User: A leucine on one of the target's helices sits in the middle of this site, with arginines close by and a strand alongside. The target is a tetracyclin repressor-like C-terminal domain-containing protein, possibly just one domain of it, and the design is a 79-residue minibinder.

Target: MTRTPPPGATAPGDTTGWMDRDNATHRWLHQNGPHVQPDPRLRLERLRKNLIRAAMEGPGRTRTLRVILYTLTTSQGDPETDFTRLRAYAQDAFQIKREIHDTASRPDRAPAPQHRNGWLAARLLMRQGAADGVIAISRHVISPDDALYERELLWIGDHFAFIDLIIPESR

Starting binder: HLSESTEDLIERIIDEELEFSEQIDDSDDEGQSALEDIFDLMEAVLDNPDDEDVEEELESIFEMLRKLKEELEKEKEEQ

In silico complex, binder last:
Amino acid sequence: MTRTPPPGATAPGDTTGWMDRDNATHRWLHQNGPHVQPDPRLRLERLRKNLIRAAMEGPGRTRTLRVILYTLTTSQGDPETDFTRLRAYAQDAFQIKREIHDTASRPDRAPAPQHRNGWLAARLLMRQGAADGVIAISRHVISPDDALYERELLWIGDHFAFIDLIIPESR
Amino acid sequence: HLSESTEDLIERIIDEELEFSEQIDDSDDEGQSALEDIFDLMEAVLDNPDDEDVEEELESIFEMLRKLKEELEKEKEEQ
């Protein structure tokens, strides 16, 4: 199966005069690539980055964005190690509102986000407008399940907040 | 739009929720369920922020949380 590269690519020959390059890319993806779906991780990464962009460029923004540093550790892990990394990531770009952690008591079974008290507290702070976003090391800190992770990401976006990740979903 | 005093009350309740969460034994399913019910009540109050009863509802939630904390402390002393 030979795939025509979509972005910036012009089909061989000069046959694209009747459609714009961006338009041709869009049409190709929707009509001629029925098995070409974005990797769910890339789709989620793009959705997340769009929310960050909206927060950074939003009209009326006049202050440093306030963030929650969030982590989930096992009972054997040390949340301070994670917070040291998160502080270093955030220190020049954001105001740190709170550091919140949850502990998974079972090593093979972290609770879903709706059953984690620290995550629920982070959601309330963003719902109230006391925090503009949350930073975690990776999407797995929130959920390894794509549907659960997307649900939280969309909920946060609906409240005009964002998630930032040190390790993006595509890695 | 919430008043500053209401926002302060919400953050105080969140502080108490997180403190209580650290005290719950990993195996205390009833304590965890009760705390999740309190988070759900907070979310319900925030869904109607213009309700004139918001501060009274939040104060009621705060007292429920204090009672749960007292019950946990009693159980620990009886052990």

How do they meet?

Advisor: Every structure here, and every rise, fall or tie in affinity, is computed rather than measured. The binder's first helix runs past that leucine, Leu124, and the strand bearing Arg98 and Ile100. Its second helix faces Asn117, Leu120, Leu124 and Arg127. Residues numbered 97 and above are the target's, and lower numbers are the binder's. Each mutant is compared with the template, the best design so far.

User: Is the combination E4P, E7K, I14V and E17F a predicted gain in affinity?

Advisor: Yes, predicted affinity improves, and this becomes the template. On the first helix, Glu17 only grazed Leu124, whereas Phe17 packs against Asn117, plausibly a useful surface for a flat ring. Val14 keeps Leu125 but loses Leu124, Lys7 gives up a backbone hydrogen bond to Gln128, and position 4 makes no lasting contact either way. No single mutation can take the credit.

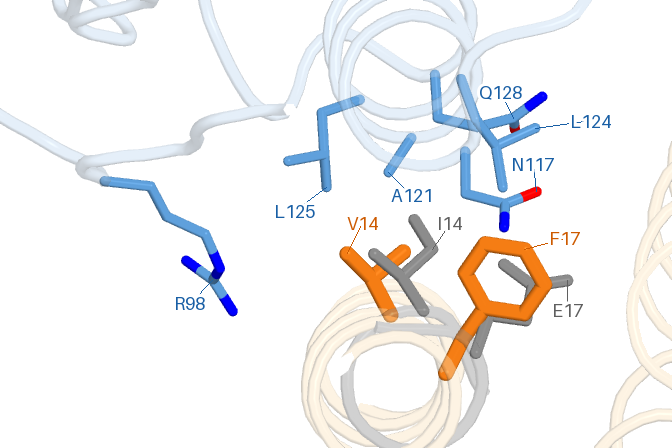
I14V and E17F near Asn117, Leu124 and Leu125, with old side chains gray, new ones orange and target residues blue. Each close-up shows one of several predicted models, with close polar atoms joined by dashes; a bond that most other predictions lack is treated as absent in the text.

User: Claim: the D26G, L46E mutant is modelled to bind better than the template. Agree or disagree?

Advisor: Disagree; it is modelled to bind far worse. Gly26, in the loop, drops the hydrogen bond to Ser105. On the second helix, Glu46 gains a salt bridge to Arg127 and a hydrogen bond to Gln128 but loses leucine's packing on Leu124. Polar bonds may be poor compensation for that nonpolar cover.

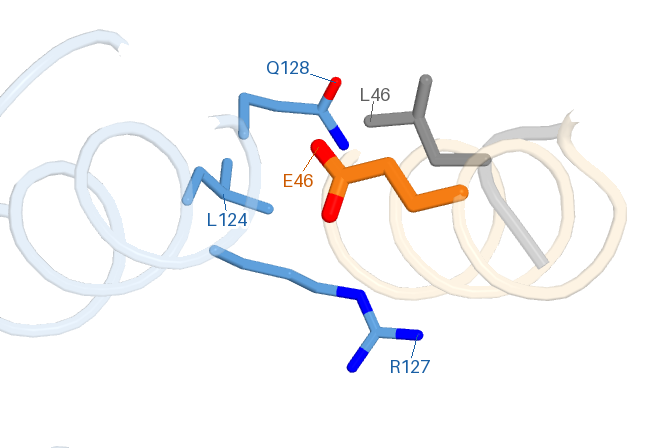
L46E beside Leu124, Arg127 and Gln128.

User: True or false: L18M with M42S weakens predicted binding.

Advisor: True, it becomes far weaker. Met18 trades Ile100 for Gly118 while keeping Ala121, and little Ser42 hardly reaches Leu124, which methionine packed against. Phe39 and Leu46 lose Leu124 too, suggesting that the hydrophobic center has loosened.

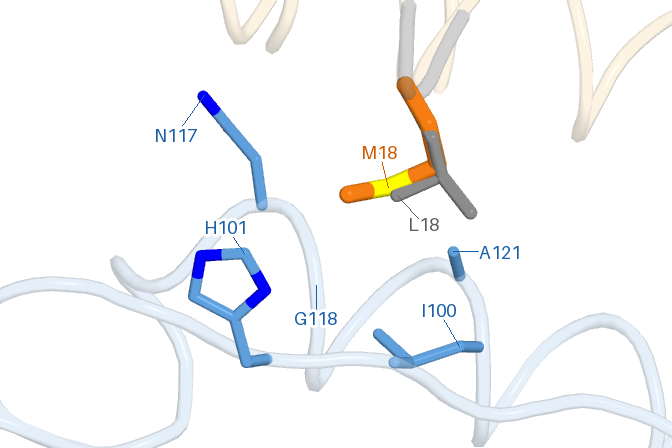
L18M among Ile100, Gly118 and Ala121.

User: Do S21D, Q32E, L35I and F39I together raise computed affinity?

Advisor: No, they reduce it sharply. Asp21 keeps serine's hydrogen bond to Asn117, and positions 32 and 35 still only brush that residue. The clearest change is at 39, where phenylalanine spanned Leu120 and Leu124 but isoleucine reaches only Leu120. Shorter reach may hurt, as may the added negative charges.

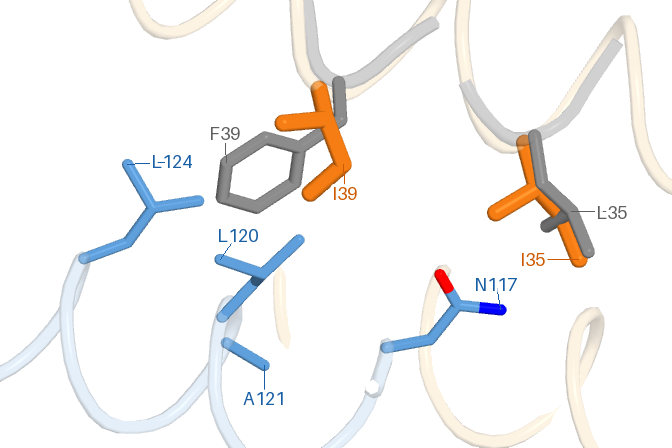
F39I and L35I near Asn117, Leu120 and Leu124.

User: Claim: F17M with S21R makes a better predicted binder. Agree?

Advisor: Disagree; the prediction is much worse. Arg21 finds a salt bridge with Asp102 and a hydrogen bond to the His101 backbone, but abandons Asn117. Met17 also loses the ring's packing there, so the new bonds apparently do not replace that hold on Asn117.

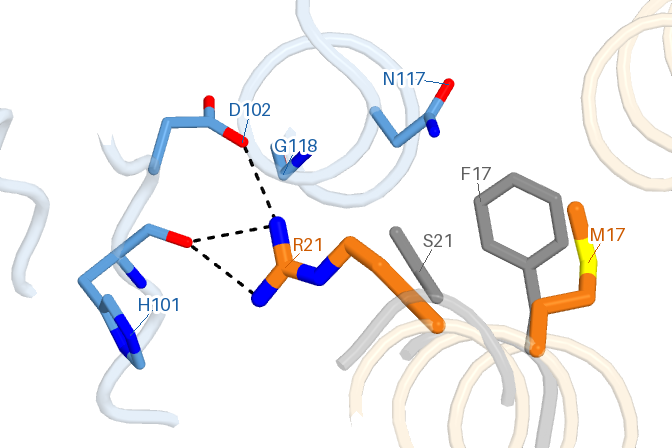
S21R and F17M near His101, Asp102 and Asn117.

User: True or false: L2I with E11V is expected to weaken binding.

Advisor: True, and by a wide margin. Position 2 skims Gln128 as either residue. Glu11, on the first helix, formed salt bridges with Lys97 and Arg98, hydrogen-bonded to Arg98 through the backbone and packed on Ala130. Valine is short and uncharged and makes only glancing contacts, the likelier cause.

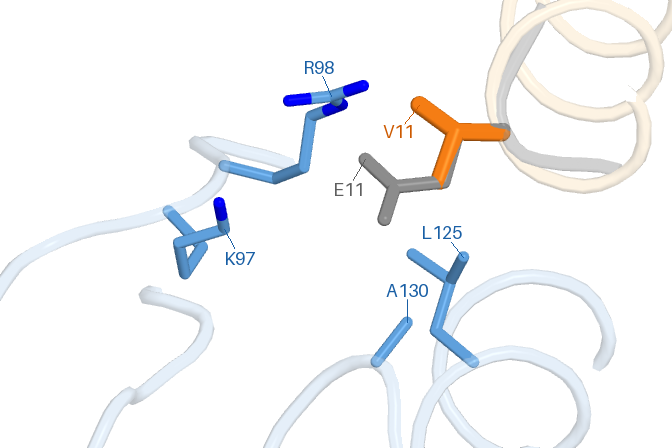
E11V beside Lys97, Arg98 and Ala130.

User: Is F17L with L18Y a gain in modelled affinity?

Advisor: No, modelled affinity falls steeply. Tyr18 keeps Ile100 and adds hydrogen bonds to His101, but leaves Ala121. Leu17 has no lasting contact, and Ser21 loses its hydrogen bond to Asn117. Bulk at 18, loss of the ring at 17, or both could be responsible.

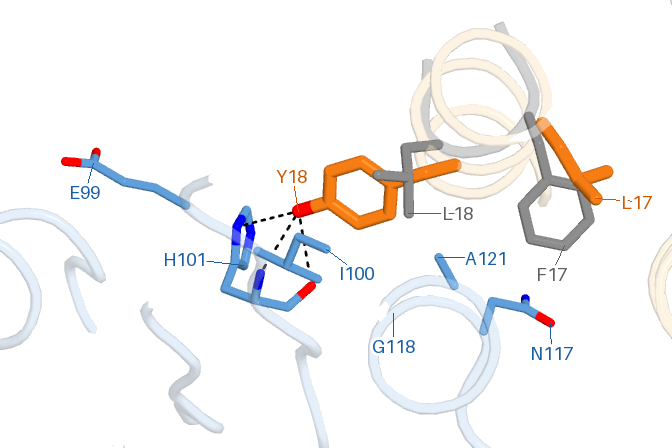
L18Y and F17L near Ile100, His101, Asn117 and Ala121.

User: Claim: the I10F, E22N mutant should bind better in the model. Agree or disagree?

Advisor: Agree, it is predicted to bind better, and both mutations carry forward. Ile10 packed only on Gln128, while Phe10 reaches Leu124 as well, probably extending the nonpolar cover from the first helix. Asn22 gives up glutamate's hydrogen bond to His101, which therefore seems dispensable.

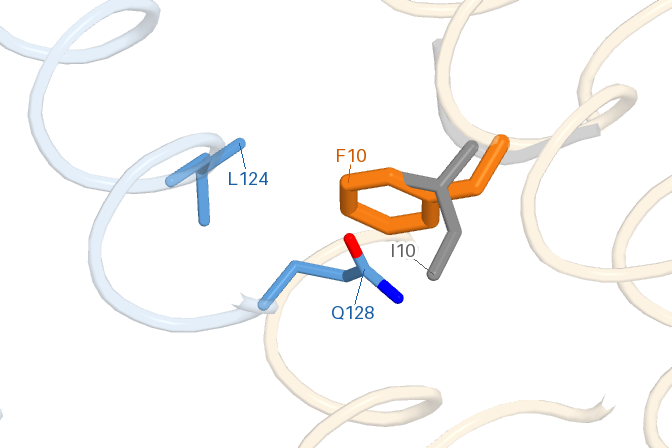
I10F beside Leu124 and Gln128.

User: True or false: F10K with L35F makes a weaker predicted binder.

Advisor: True, far weaker, and the model finds no reliable binding arrangement, so the new contacts are unknown. Lysine replaces the ring on Leu124 and Gln128 with a charge near an already basic surface. Phe35 adds bulk where leucine scarcely met Asn117. Either might be disruptive.

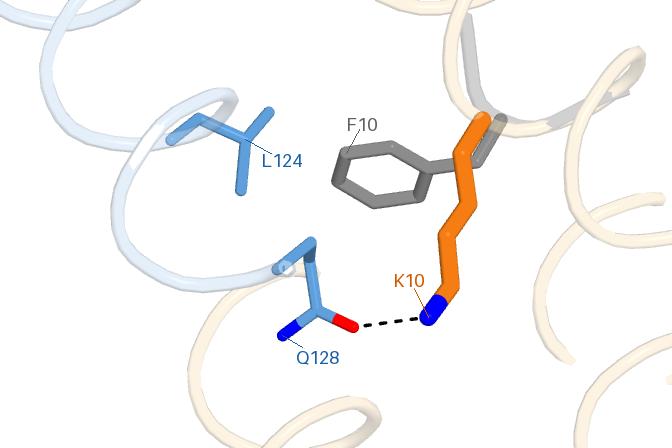
F10K with Leu124 and Gln128.

User: Does D26E with V45I increase predicted affinity?

Advisor: Yes, it improves, and this is the new template. The mutated residues' contacts do not explain why: Glu26 swaps the Ser105 hydrogen bond for slight contact with Thr103 and Ser105, and position 45, on the second helix, has no lasting contact. Elsewhere, Val14 gains Ala121 and Leu124, and Glu43 pairs with Arg127, so the effect may be indirect.

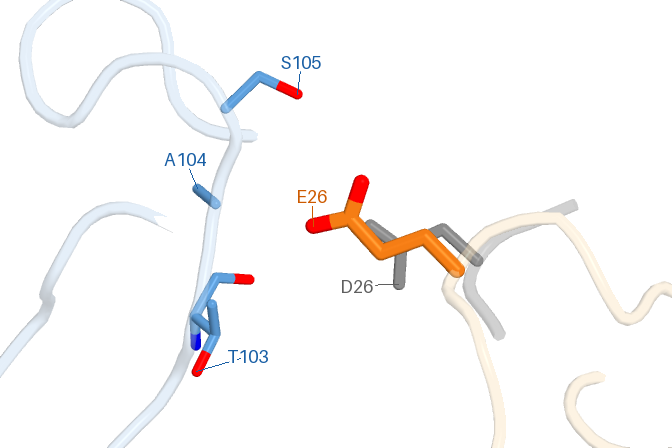
D26E near Thr103, Ala104 and Ser105.

User: Claim: F17Y with E43Q is computed to beat the template. Agree?

Advisor: Disagree; the computed binding is about equal, and the template stays. Tyr17 preserves the ring's packing on Asn117, adds a hydrogen bond to it and touches Ala121. Gln43 turns the Arg127 salt bridge into a hydrogen bond and packs on Leu124. Both look tolerated, though opposing effects could cancel.

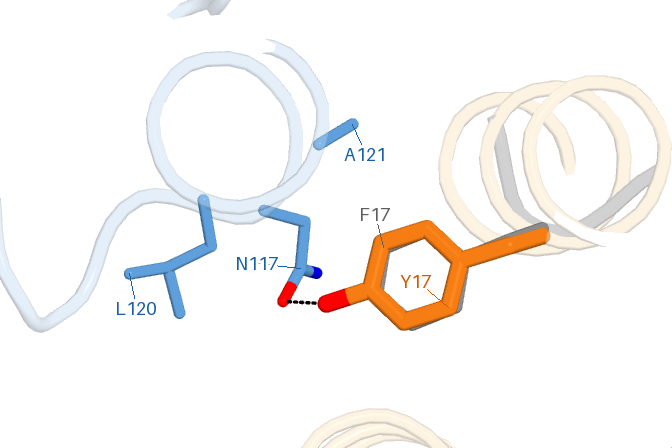
F17Y beside Asn117, Leu120 and Ala121.

User: True or false: L18F, L35Q, F39P and M42L together weaken modelled binding.

Advisor: True, it becomes much weaker. Phe18 keeps Ile100 but shifts from Ala121 toward Asn117 and Gly118. Gln35 gains a hydrogen bond to Asn117 as Gln32 loses one, and Leu42 retains Leu124. Pro39 loses Leu124 and, lacking a backbone NH, may also distort the second helix.

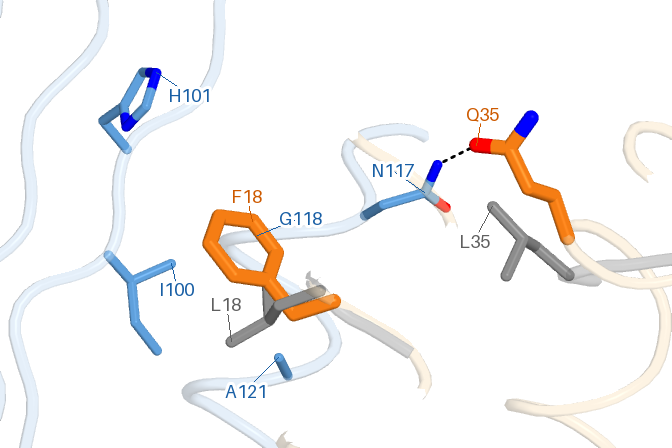
L18F and L35Q near Ile100, Asn117, Gly118 and Ala121.

User: Is N22H with E26A a predicted gain?

Advisor: No, predicted affinity is essentially unchanged, so neither is kept. His22 packs on His101, which asparagine only brushed, and Ala26 gives up the faint contacts with Thr103 and Ser105. This edge of the interface seems to contribute little.

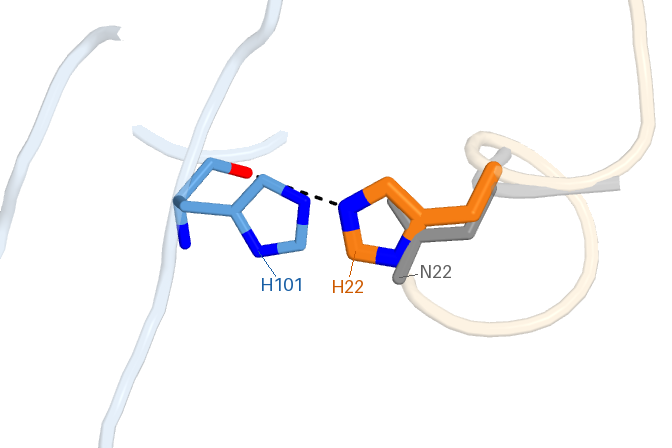
N22H beside His101.

User: Claim: the E11F, F39K mutant is expected to bind better. Agree or disagree?

Advisor: Disagree; it is expected to bind far worse, with no trustworthy docked structure. Phe11 cannot form glutamate's salt bridges with Lys97 and Arg98, and Lys39 puts a charge where a ring covered Leu120 and Leu124. Both look like chemical mismatches.

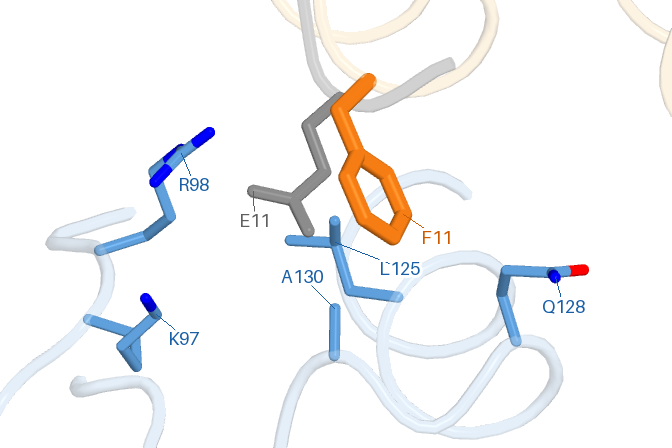
E11F with Lys97, Arg98 and Ala130.

User: True or false: F10H with F39L lowers computed affinity.

Advisor: True, it is lower, though the drop is not drastic. His10 still packs on Leu124 and Gln128 but is more polar. Leu39 holds Leu120 and misses Leu124, as isoleucine and proline did, and Val14 slips off Ala121 and Leu124. Thinner hydrophobic cover is a reasonable explanation.

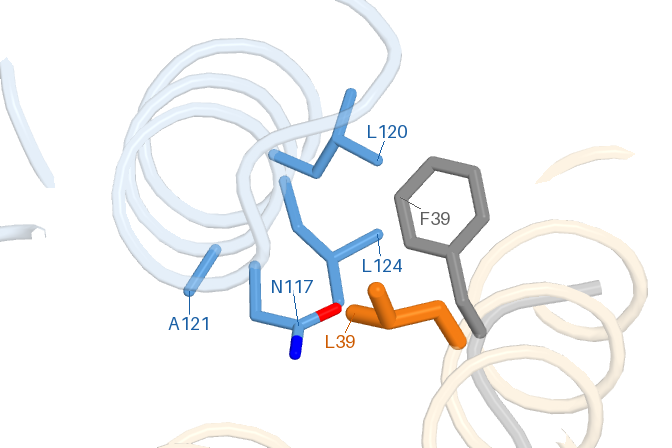
F39L near Leu120, Ala121 and Leu124.

User: Do E11D, F17M, L18W and D47N together improve predicted affinity?

Advisor: No, they reduce it greatly. Asp11 keeps the charge but loses both Lys97 and Arg98, bonding to Gln128 instead, which suggests that length matters. Met17 leaves Asn117, and Trp18 trades Ala121 for His101. Asn47 reduces the Arg127 salt bridge to a hydrogen bond, and Glu43 loses its bridge too. The causes cannot be separated.

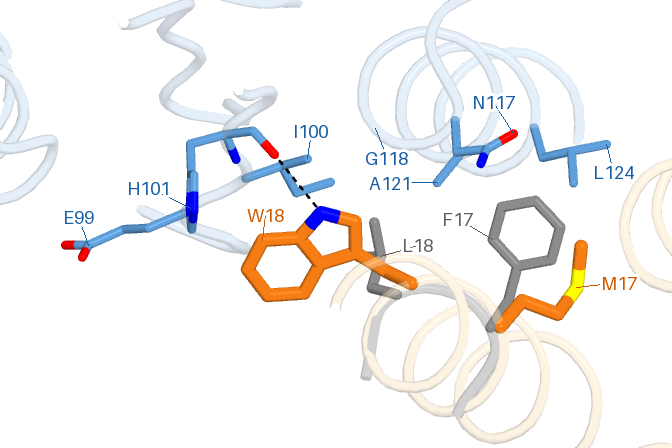
L18W and F17M near Ile100, His101, Asn117 and Ala121.

User: Claim: E11K with E43R gives a better modelled binder. Agree?

Advisor: Disagree; it is modelled as far worse, and no dependable complex emerges. Glu11 paired with Lys97 and Arg98, and Glu43 with Arg127. Reversing both charges probably turns attraction into repulsion.

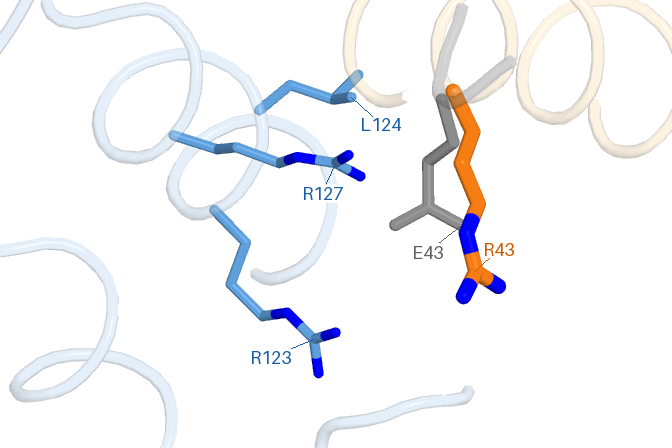
E43R near Arg123, Leu124 and Arg127, with the mutant laid onto the template's pose.

User: Which design comes out best overall?

Advisor: The template carrying E4P, E7K, I10F, I14V, E17F, E22N, D26E and V45I. It is predicted to bind far better than the starting design, with a confidently modelled interface.

Final binder: HLSPSTKDLFERIVDEFLEFSNQIDESDDEGQSALEDIFDLMEAILDNPDDEDVEEELESIFEMLRKLKEELEKEKEEQ

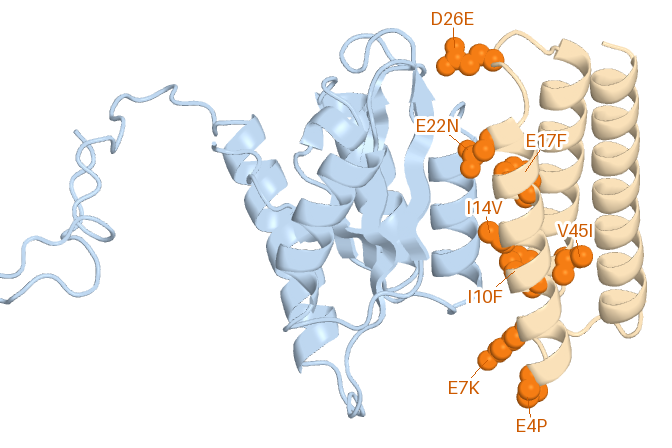
The whole final complex, with the target pale blue, the binder pale orange and side chains that differ from the start as orange spheres.

User: What does this target want from a binder?

Advisor: Since mutations always come in groups, preferences at single positions are inferences. The predictions favor a hydrophobic center around the target's Leu124, built from the binder's Phe10, Val14, Phe39 and Met42, with Leu46 alongside on Arg127 and Gln128. Leucine suits position 18, where it touches both Ile100 and Ala121; no replacement holds both. At Asn117 they favor an aromatic ring at 17, phenylalanine or tyrosine, with hydrogen bonds from Ser21 and Gln32.

Around that center they favor acids facing the target's basic residues: Glu11, with its full reach to Lys97 and Arg98, Asp15 at Arg98, and Glu43 and Asp47 at Arg127, although glutamine appears acceptable at 43. Positions 22 and 26 look more permissive.

The predictions disfavor positive charges facing those basic residues, charged or small polar side chains in the center, smaller residues or proline at 39, large rings at 18, and giving up hydrophobic packing for extra polar bonds.